# Fitting a nanobody to the helices of a Paenibacillus HPr domain

How can a binder cover greasy side chains without stranding the polar ones beside them? This site on an HPr domain-containing protein from Paenibacillus mixes leucine and isoleucine with glutamate and glutamine, across helices and neighbouring loops. Burying the first kind releases water, while burying the second is costly unless new hydrogen bonds form.

Target: MKKTFIVKNTDGLHYRPASLIVEIAQQAPCSLKLIKEGKTANPASMMSILKLGVKYGEAITIETEGDHAESILDAIGRIIETNEE

Starting nanobody: QVQLVESGGGLVQAGDSLRLSCAASGRTSSSAAMGWFRQALGKEREFVAVIIGSVGVTYYTDSVKGRFTISRDNAKNTVYLQMNSLKPEDTAVYYCARLKGNGKLPSRPTDWNAYWGQGTQVTVSS

A model of the two together, with the target as the first chain:
């Protein structure tokens, strides 16, 4: 399944939100991709996420497939849409 | 080595609530996946609930969604399962588990490479 989210962290997907995403992606029971403007990133890799260069207000798409895919997608979406410190 | 001890089980009536606790000792990590499983008589152990990551992302088997809540207290190295609106179908031995390592959770609960507790019996009468 796919959903697109607008980044609400004022500094974009910087180290803090990226580290939270990595934590979830490394243990999730489903497959995950982050997609921005045709570029694909592995959300279990900090460097892969940071290379997307996603900024505040930009759209990013999350794709999940497998067990509990919807719950995991929504959890990562909340990190993206929350301005966390 | 990690040791897990479950508590809080008992005999209750349908509609009642119970809260299970799982205290961990030994080497623990606040971000390690922890979960609850259950095994009814004559059946395979099944997944109930899990909590992962430092944010505390949770997910549940469909039959308990909206009724059960997993949570944890990292200061006490304890994970909880709040069980509301209990049904006779929830009768089982409930096991706490902590995943070894940081790898992906297997799609099948029986494939978890985990430390397991000894279990606590929950019996729900009609």

Every structure and outcome here comes from computer prediction, not from experiment. Numbering runs sequentially along each chain rather than by an antibody scheme. Replacements are always in the nanobody, and each mutant is built on and compared with the reference, the best design so far.

## 1. What do I52→V, S54→A and S107→E do?

In CDR2, I52 packs against the target's I24, and S54 hydrogen-bonds to its E23 through backbone and side chain. In CDR3, S107 grazes the target's D67. Predicted binding is much weaker, with no reliable pose. Less bulk, a missing hydroxyl and an acid near an acid could each contribute.

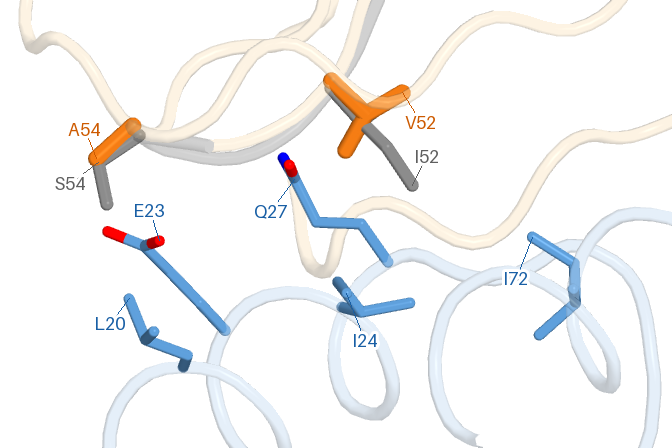
I52→V and S54→A overlaid on the reference pose near L20, E23 and I24, with old side chains gray, new ones orange and target residues blue. These views use one predicted model apiece and draw its polar contacts as dashes; the discussion ignores those that don't recur across predictions.

## 2. How do I52→M, S54→T and G103→H fare?

I52 and S54 meet the target's I24 and E23, while G103 in CDR3 brushes its Q26 and Q27. The trio is predicted to strengthen binding and becomes the reference.

M52 still covers I24, and H103 remains marginal. T54 keeps both bonds to E23 and also reaches the target's L20, plausibly through its added methyl. The nanobody's K104 gains packing on the target's A28 and P29, and its S107 bonds to D67. No single replacement can be credited.

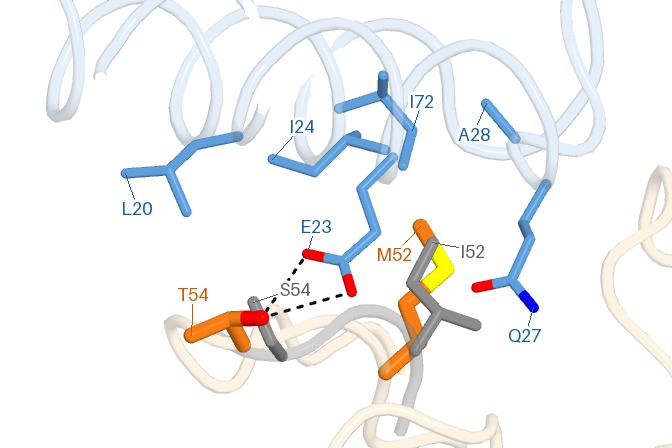
I52→M and S54→T beside the target's L20, E23, I24 and Q27.

## 3. What follows from T58→S, L105→D and S107→L?

T58 in CDR2 hardly meets the target's S71. L105 in CDR3 shares a backbone hydrogen bond with the target's Q27, and S107 bonds to its D67. Predicted binding is far weaker, and the pose is uncertain. Adding charge at 105 and removing the hydroxyl at 107 are both possible causes.

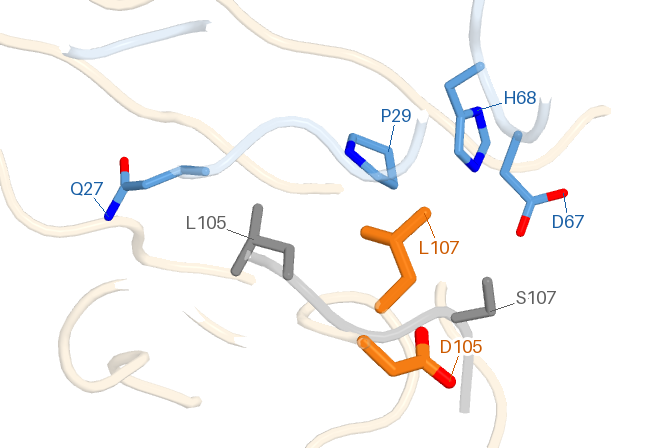
L105→D and S107→L overlaid on the reference pose near the target's Q27, P29 and D67.

## 4. What happens with M52→I and H103→R?

M52 rests on the target's I24, and H103 skims its Q26 and Q27. The pair is predicted to weaken binding. Both positions keep those contacts, but the nanobody's K104 leaves the target's P29 and S107 loses its bond to D67. A small shift of CDR3 may be responsible.

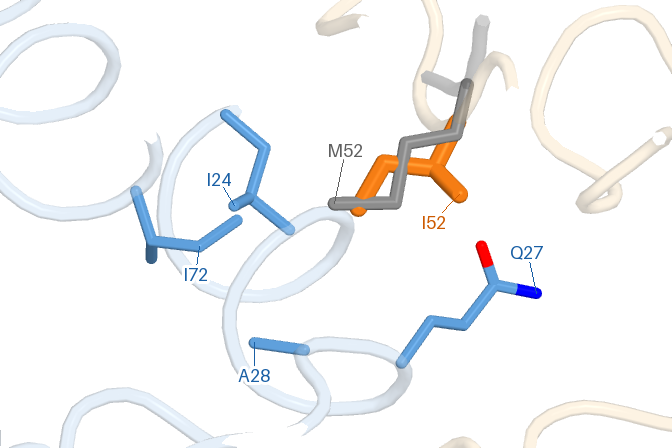
M52→I beside the target's I24, Q27, A28 and I72.

## 5. Where do T54→H, G101→M and L105→I lead?

T54 touches the target's L20 and E23. G101 in CDR3 grazes its Q27, to which L105 bonds through the backbone. Predicted binding is essentially unchanged, so the reference stays.

H54 keeps the E23 bonds but leaves L20, M101 finds no steady partner, and I105 adds packing on the target's Q27 and P29. The nanobody's S31, A33 and L99 engage Q27, while S31 releases E23 and K104 loses packing. Gains and losses seem to cancel.

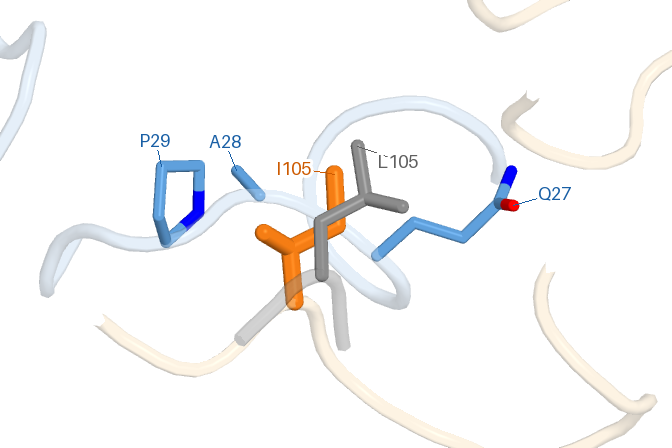
L105→I beside the target's Q27, A28 and P29.

## 6. What comes of Y59→D and N102→L?

Y59 in CDR2 lies against the target's P29, H68 and I72. N102 in CDR3 hydrogen-bonds to its Q26 and Q27 and packs on the latter. The mutant is predicted to bind far more weakly and has no dependable pose. Losing a broad ring and a bonding amide together may be too costly.

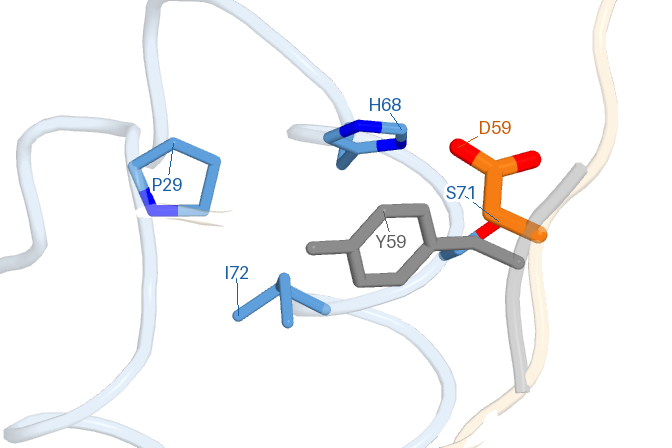
Y59→D beside the target's P29, H68, S71 and I72.

## 7. How do S31→Y, A33→N and V57→W affect binding?

In CDR1, S31 bonds to the target's E23 and A33 brushes its Q27. V57 in CDR2 sits on the target's I24 and A75. Predicted binding is much weaker, with no convincing placement. All three side chains grow, so crowding is a reasonable guess.

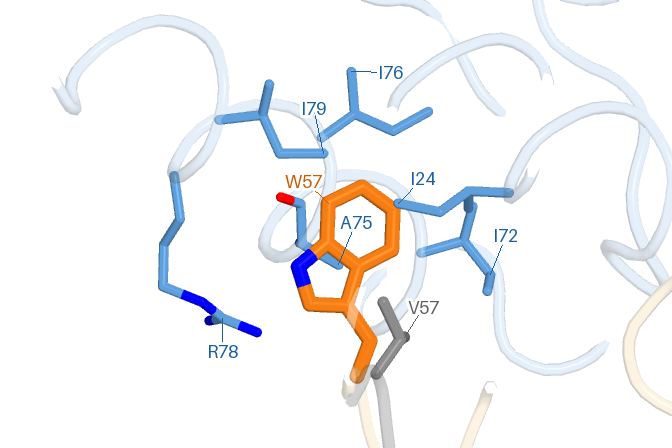
V57→W overlaid on the reference pose near the target's I24, I72, A75 and I79.

## 8. What does L105→D do alone?

L105 bonds to the target's Q27 backbone to backbone. This replacement is predicted to weaken binding and leaves the pose uncertain. Aspartate has the same backbone groups, so the side chain evidently matters. A carboxylate may be poorly accommodated near the target's P29 and acidic D67.

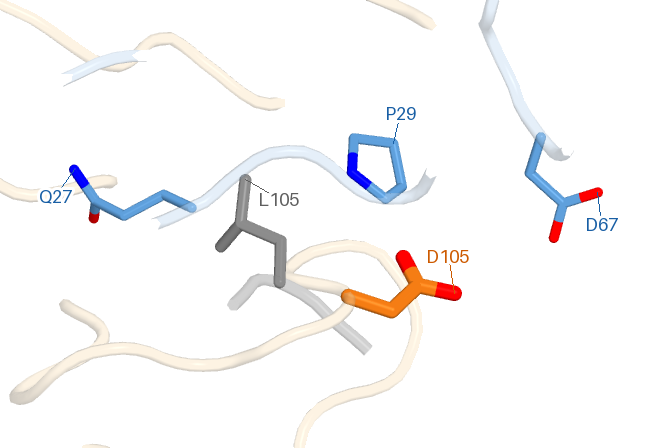
L105→D beside the target's Q27, P29 and D67.

## 9. What about S31→R, N102→F and S107→G?

S31 hydrogen-bonds to the target's E23, N102 to its Q26 and Q27, and S107 to its D67. Predicted binding is far weaker, and no trustworthy pose emerges. Disturbing several polar contacts at once may outweigh any attraction between the new arginine and E23.

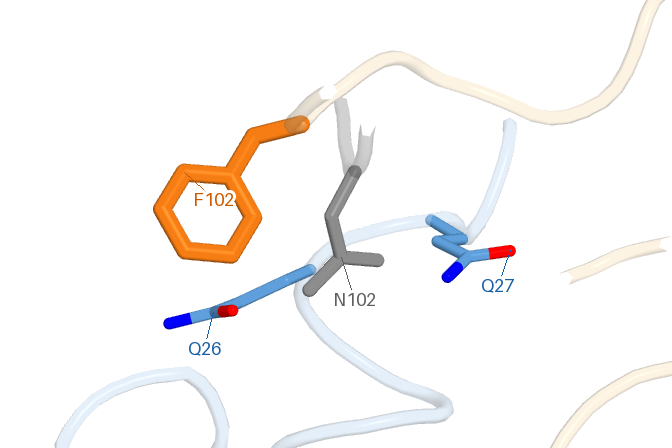
N102→F beside the target's Q26 and Q27.

## 10. What is the effect of S107→Y?

S107 donates a hydrogen bond to the target's D67. With tyrosine, predicted binding is weaker. The ring packs on D67 without bonding to it, and the nanobody's K104 slips off the target's A28 and P29. The hydroxyl probably sits too far out to substitute for serine's.

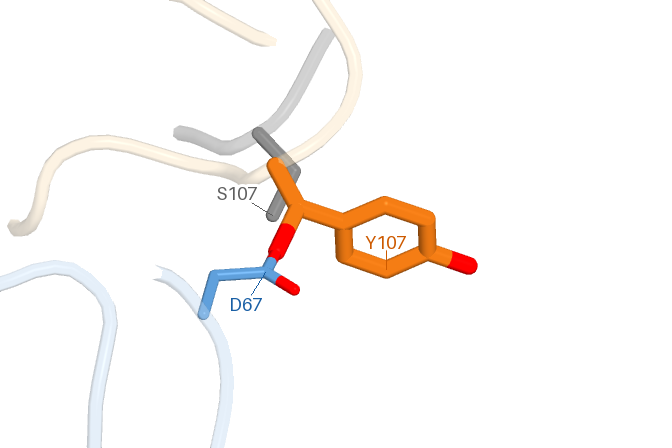
S107→Y beside the target's D67.

## 11. How does T54→L turn out?

T54 packs on the target's L20 and bonds to its E23 through backbone and side chain. Leucine is predicted to weaken binding. It keeps the backbone bond and leans on E23, but loses the side-chain bond and the L20 contact. Covering a carboxylate with hydrocarbon is probably a poor exchange for bonding to it.

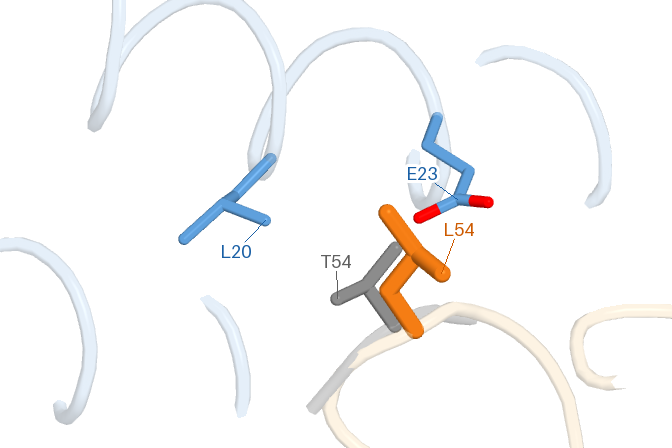
T54→L beside the target's L20 and E23.

## 12. What do T54→K and K104→V bring?

T54 holds the target's L20 and E23. K104 bonds to the backbone of its Q26 and C30 and packs on A28 and P29. Predicted binding is much weaker, with no reliable pose. Valine cannot copy lysine's reach or amino group, and lysine may be too long for position 54, but the effects cannot be separated.

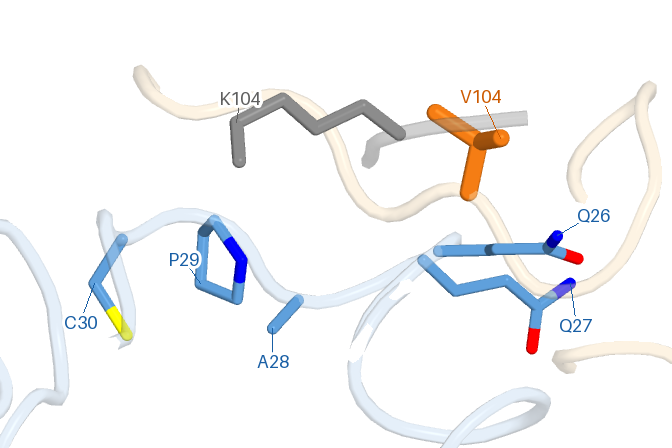
K104→V overlaid on the reference pose near the target's Q26, A28, P29 and C30.

## 13. How do Y59→D and S107→G work out?

Y59 covers the target's P29, H68 and I72, and S107 bonds to its D67. Together the replacements are predicted to weaken binding.

D59 bonds to and packs on the target's H68 and S71 but abandons P29 and I72, while G107 scarcely reaches D67. The nanobody's K104 trades packing on P29 for the target's Q27. The new polar contacts apparently do not repay these losses.

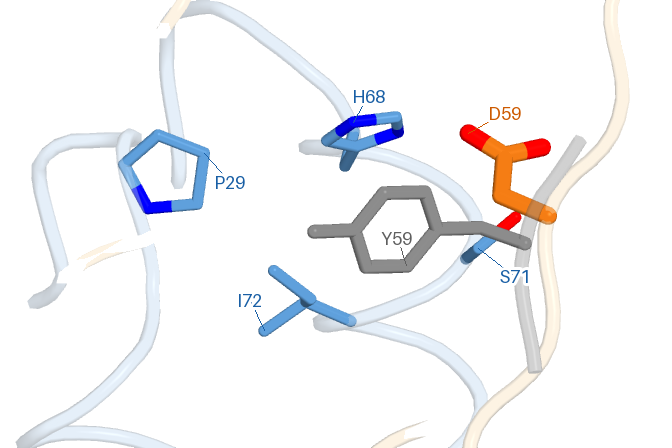
Y59→D among the target's P29, H68, S71 and I72.

## 14. What results from T54→S, Y59→Q and G101→P?

T54 meets the target's L20 and E23, Y59 spans its P29, H68 and I72, and G101 brushes Q27. Predicted binding is weaker, and the placement is doubtful. The mutant gives up a methyl and a ring, and proline may also constrain CDR3.

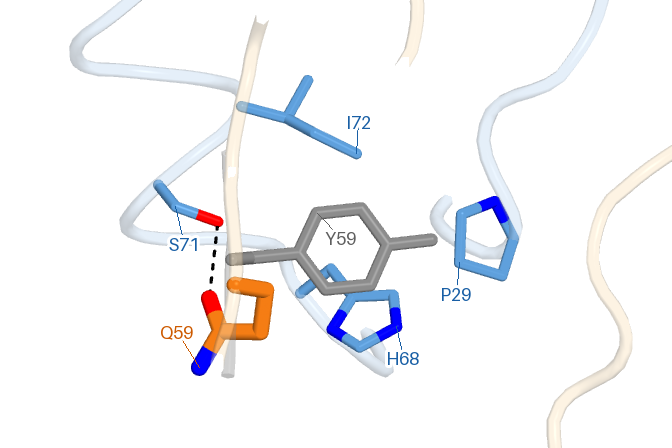
Y59→Q beside the target's P29, H68, S71 and I72.

## 15. What changes with Y59→V and N102→I?

Y59 packs on the target's P29, H68 and I72, while N102 bonds to its Q26 and Q27. This pair is predicted to weaken binding. V59 reaches only H68, I102 merely packs on Q27, and the nanobody's S31 loses its bond to the target's E23. Hydrophobicity alone seems no substitute for reach or hydrogen bonding.

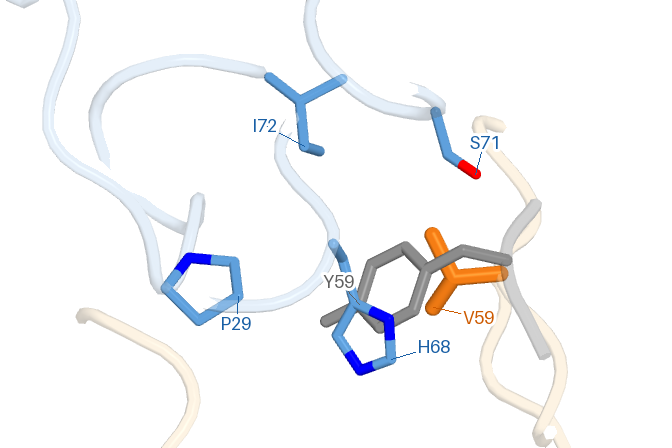
Y59→V beside the target's P29, H68, S71 and I72.

## 16. How do V55→M, T58→S and Y59→T perform?

Within CDR2, V55 rests on the target's L20, T58 grazes its S71, and Y59 covers P29, H68 and I72. Predicted binding is far weaker, without a credible pose. The missing ring is a suspect, as in the other Y59 mutants, though the neighbouring replacements may contribute.

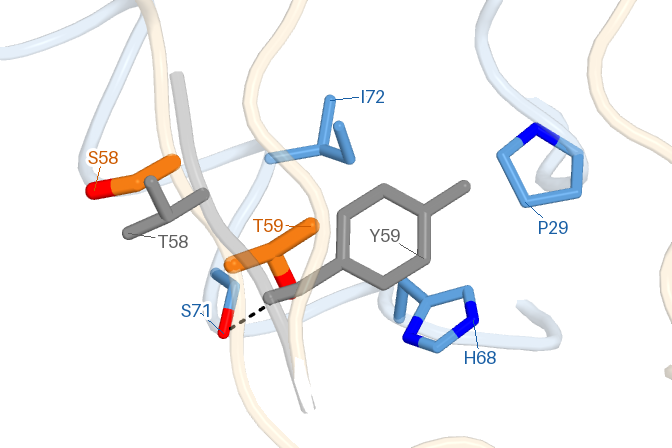
Y59→T and T58→S beside the target's P29, H68, S71 and I72.

## 17. What does L99→A do?

L99, at the base of CDR3, only brushes the target's Q27. Predicted binding is stronger with alanine, and this mutant becomes the reference.

A99 makes no steady target contact. The nanobody's A33 gains a backbone hydrogen bond to Q27, while K104 stops packing on the target's A28. The benefit looks indirect, perhaps because less bulk lets Q27 settle closer.

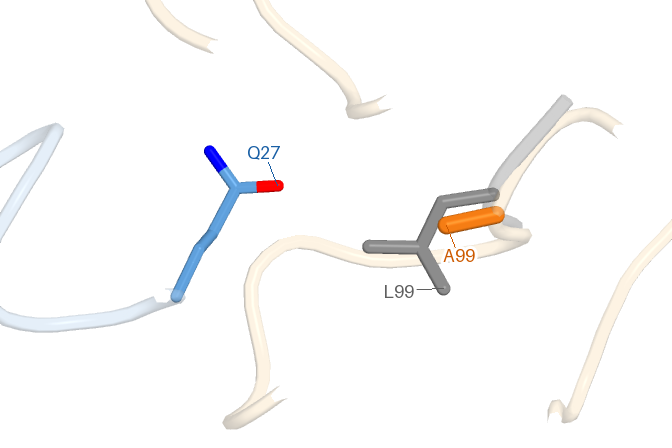
L99→A beside the target's Q27.

## 18. What happens with N102→R and P106→G?

In the present reference, N102 only grazes the target's Q26 and Q27, and P106 in CDR3 has no steady partner. The pair is predicted to strengthen binding greatly, and both replacements are kept.

R102 packs along the target's E23, Q26 and Q27 and hydrogen-bonds to Q26. G106 makes no steady contact. The nanobody loses A33's bond to Q27, M52's packing on the target's A28 and K104's backbone bond to Q26. Arginine's long, polar-tipped chain plausibly suits this surface, but glycine may also help by loosening the loop, and neither is tested alone.

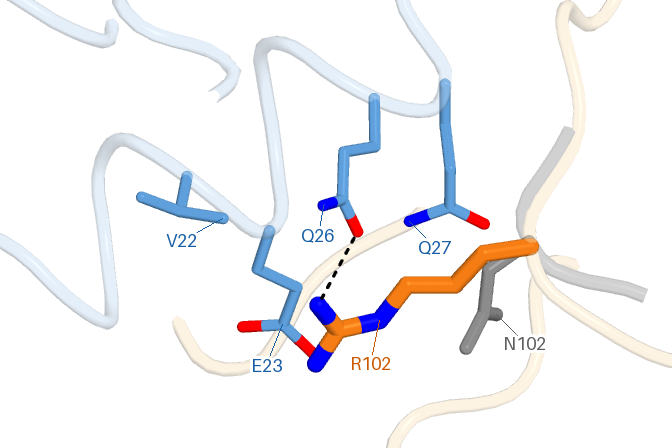
N102→R beside the target's V22, E23, Q26 and Q27.

## What does this target want from a binder?

The best design carries I52→M, S54→T, L99→A, N102→R, G103→H and P106→G. Its modelled interface is confident, and its predicted binding is much stronger than that of the starting nanobody.

Final design: QVQLVESGGGLVQAGDSLRLSCAASGRTSSSAAMGWFRQALGKEREFVAVIMGTVGVTYYTDSVKGRFTISRDNAKNTVYLQMNSLKPEDTAVYYCARAKGRHKLGSRPTDWNAYWGQGTQVTVSS

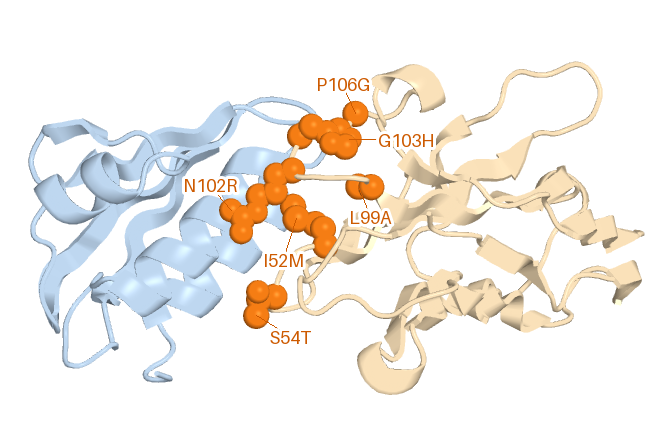
The final complex, with the target pale blue, the nanobody pale orange and side chains that differ from the start as orange spheres.

The predictions favor a CDR2 that covers the target's hydrophobic patches: M52 on I24, V55 on L20, V57 on I24 and A75, and the broad ring of Y59 across P29, H68 and I72. Position 54 suits a compact hydrogen-bond donor such as threonine, which engages the target's E23 while touching L20.

In CDR3, they favor a small residue at 99 and a long polar arginine at 102, accompanied by G106, against the target's E23, Q26 and Q27. K104 rests on the target's P29, and a nonpolar side chain at 105 accompanies the backbone bond to Q27. Serine at 107 is worth keeping near the target's D67.

The clearest things to avoid are leucine at 54, aspartate at 105 and tyrosine at 107, each predicted to weaken binding on its own. Removing the ring at 59 or making 102 hydrophobic also fares poorly in every prediction, though always alongside other replacements.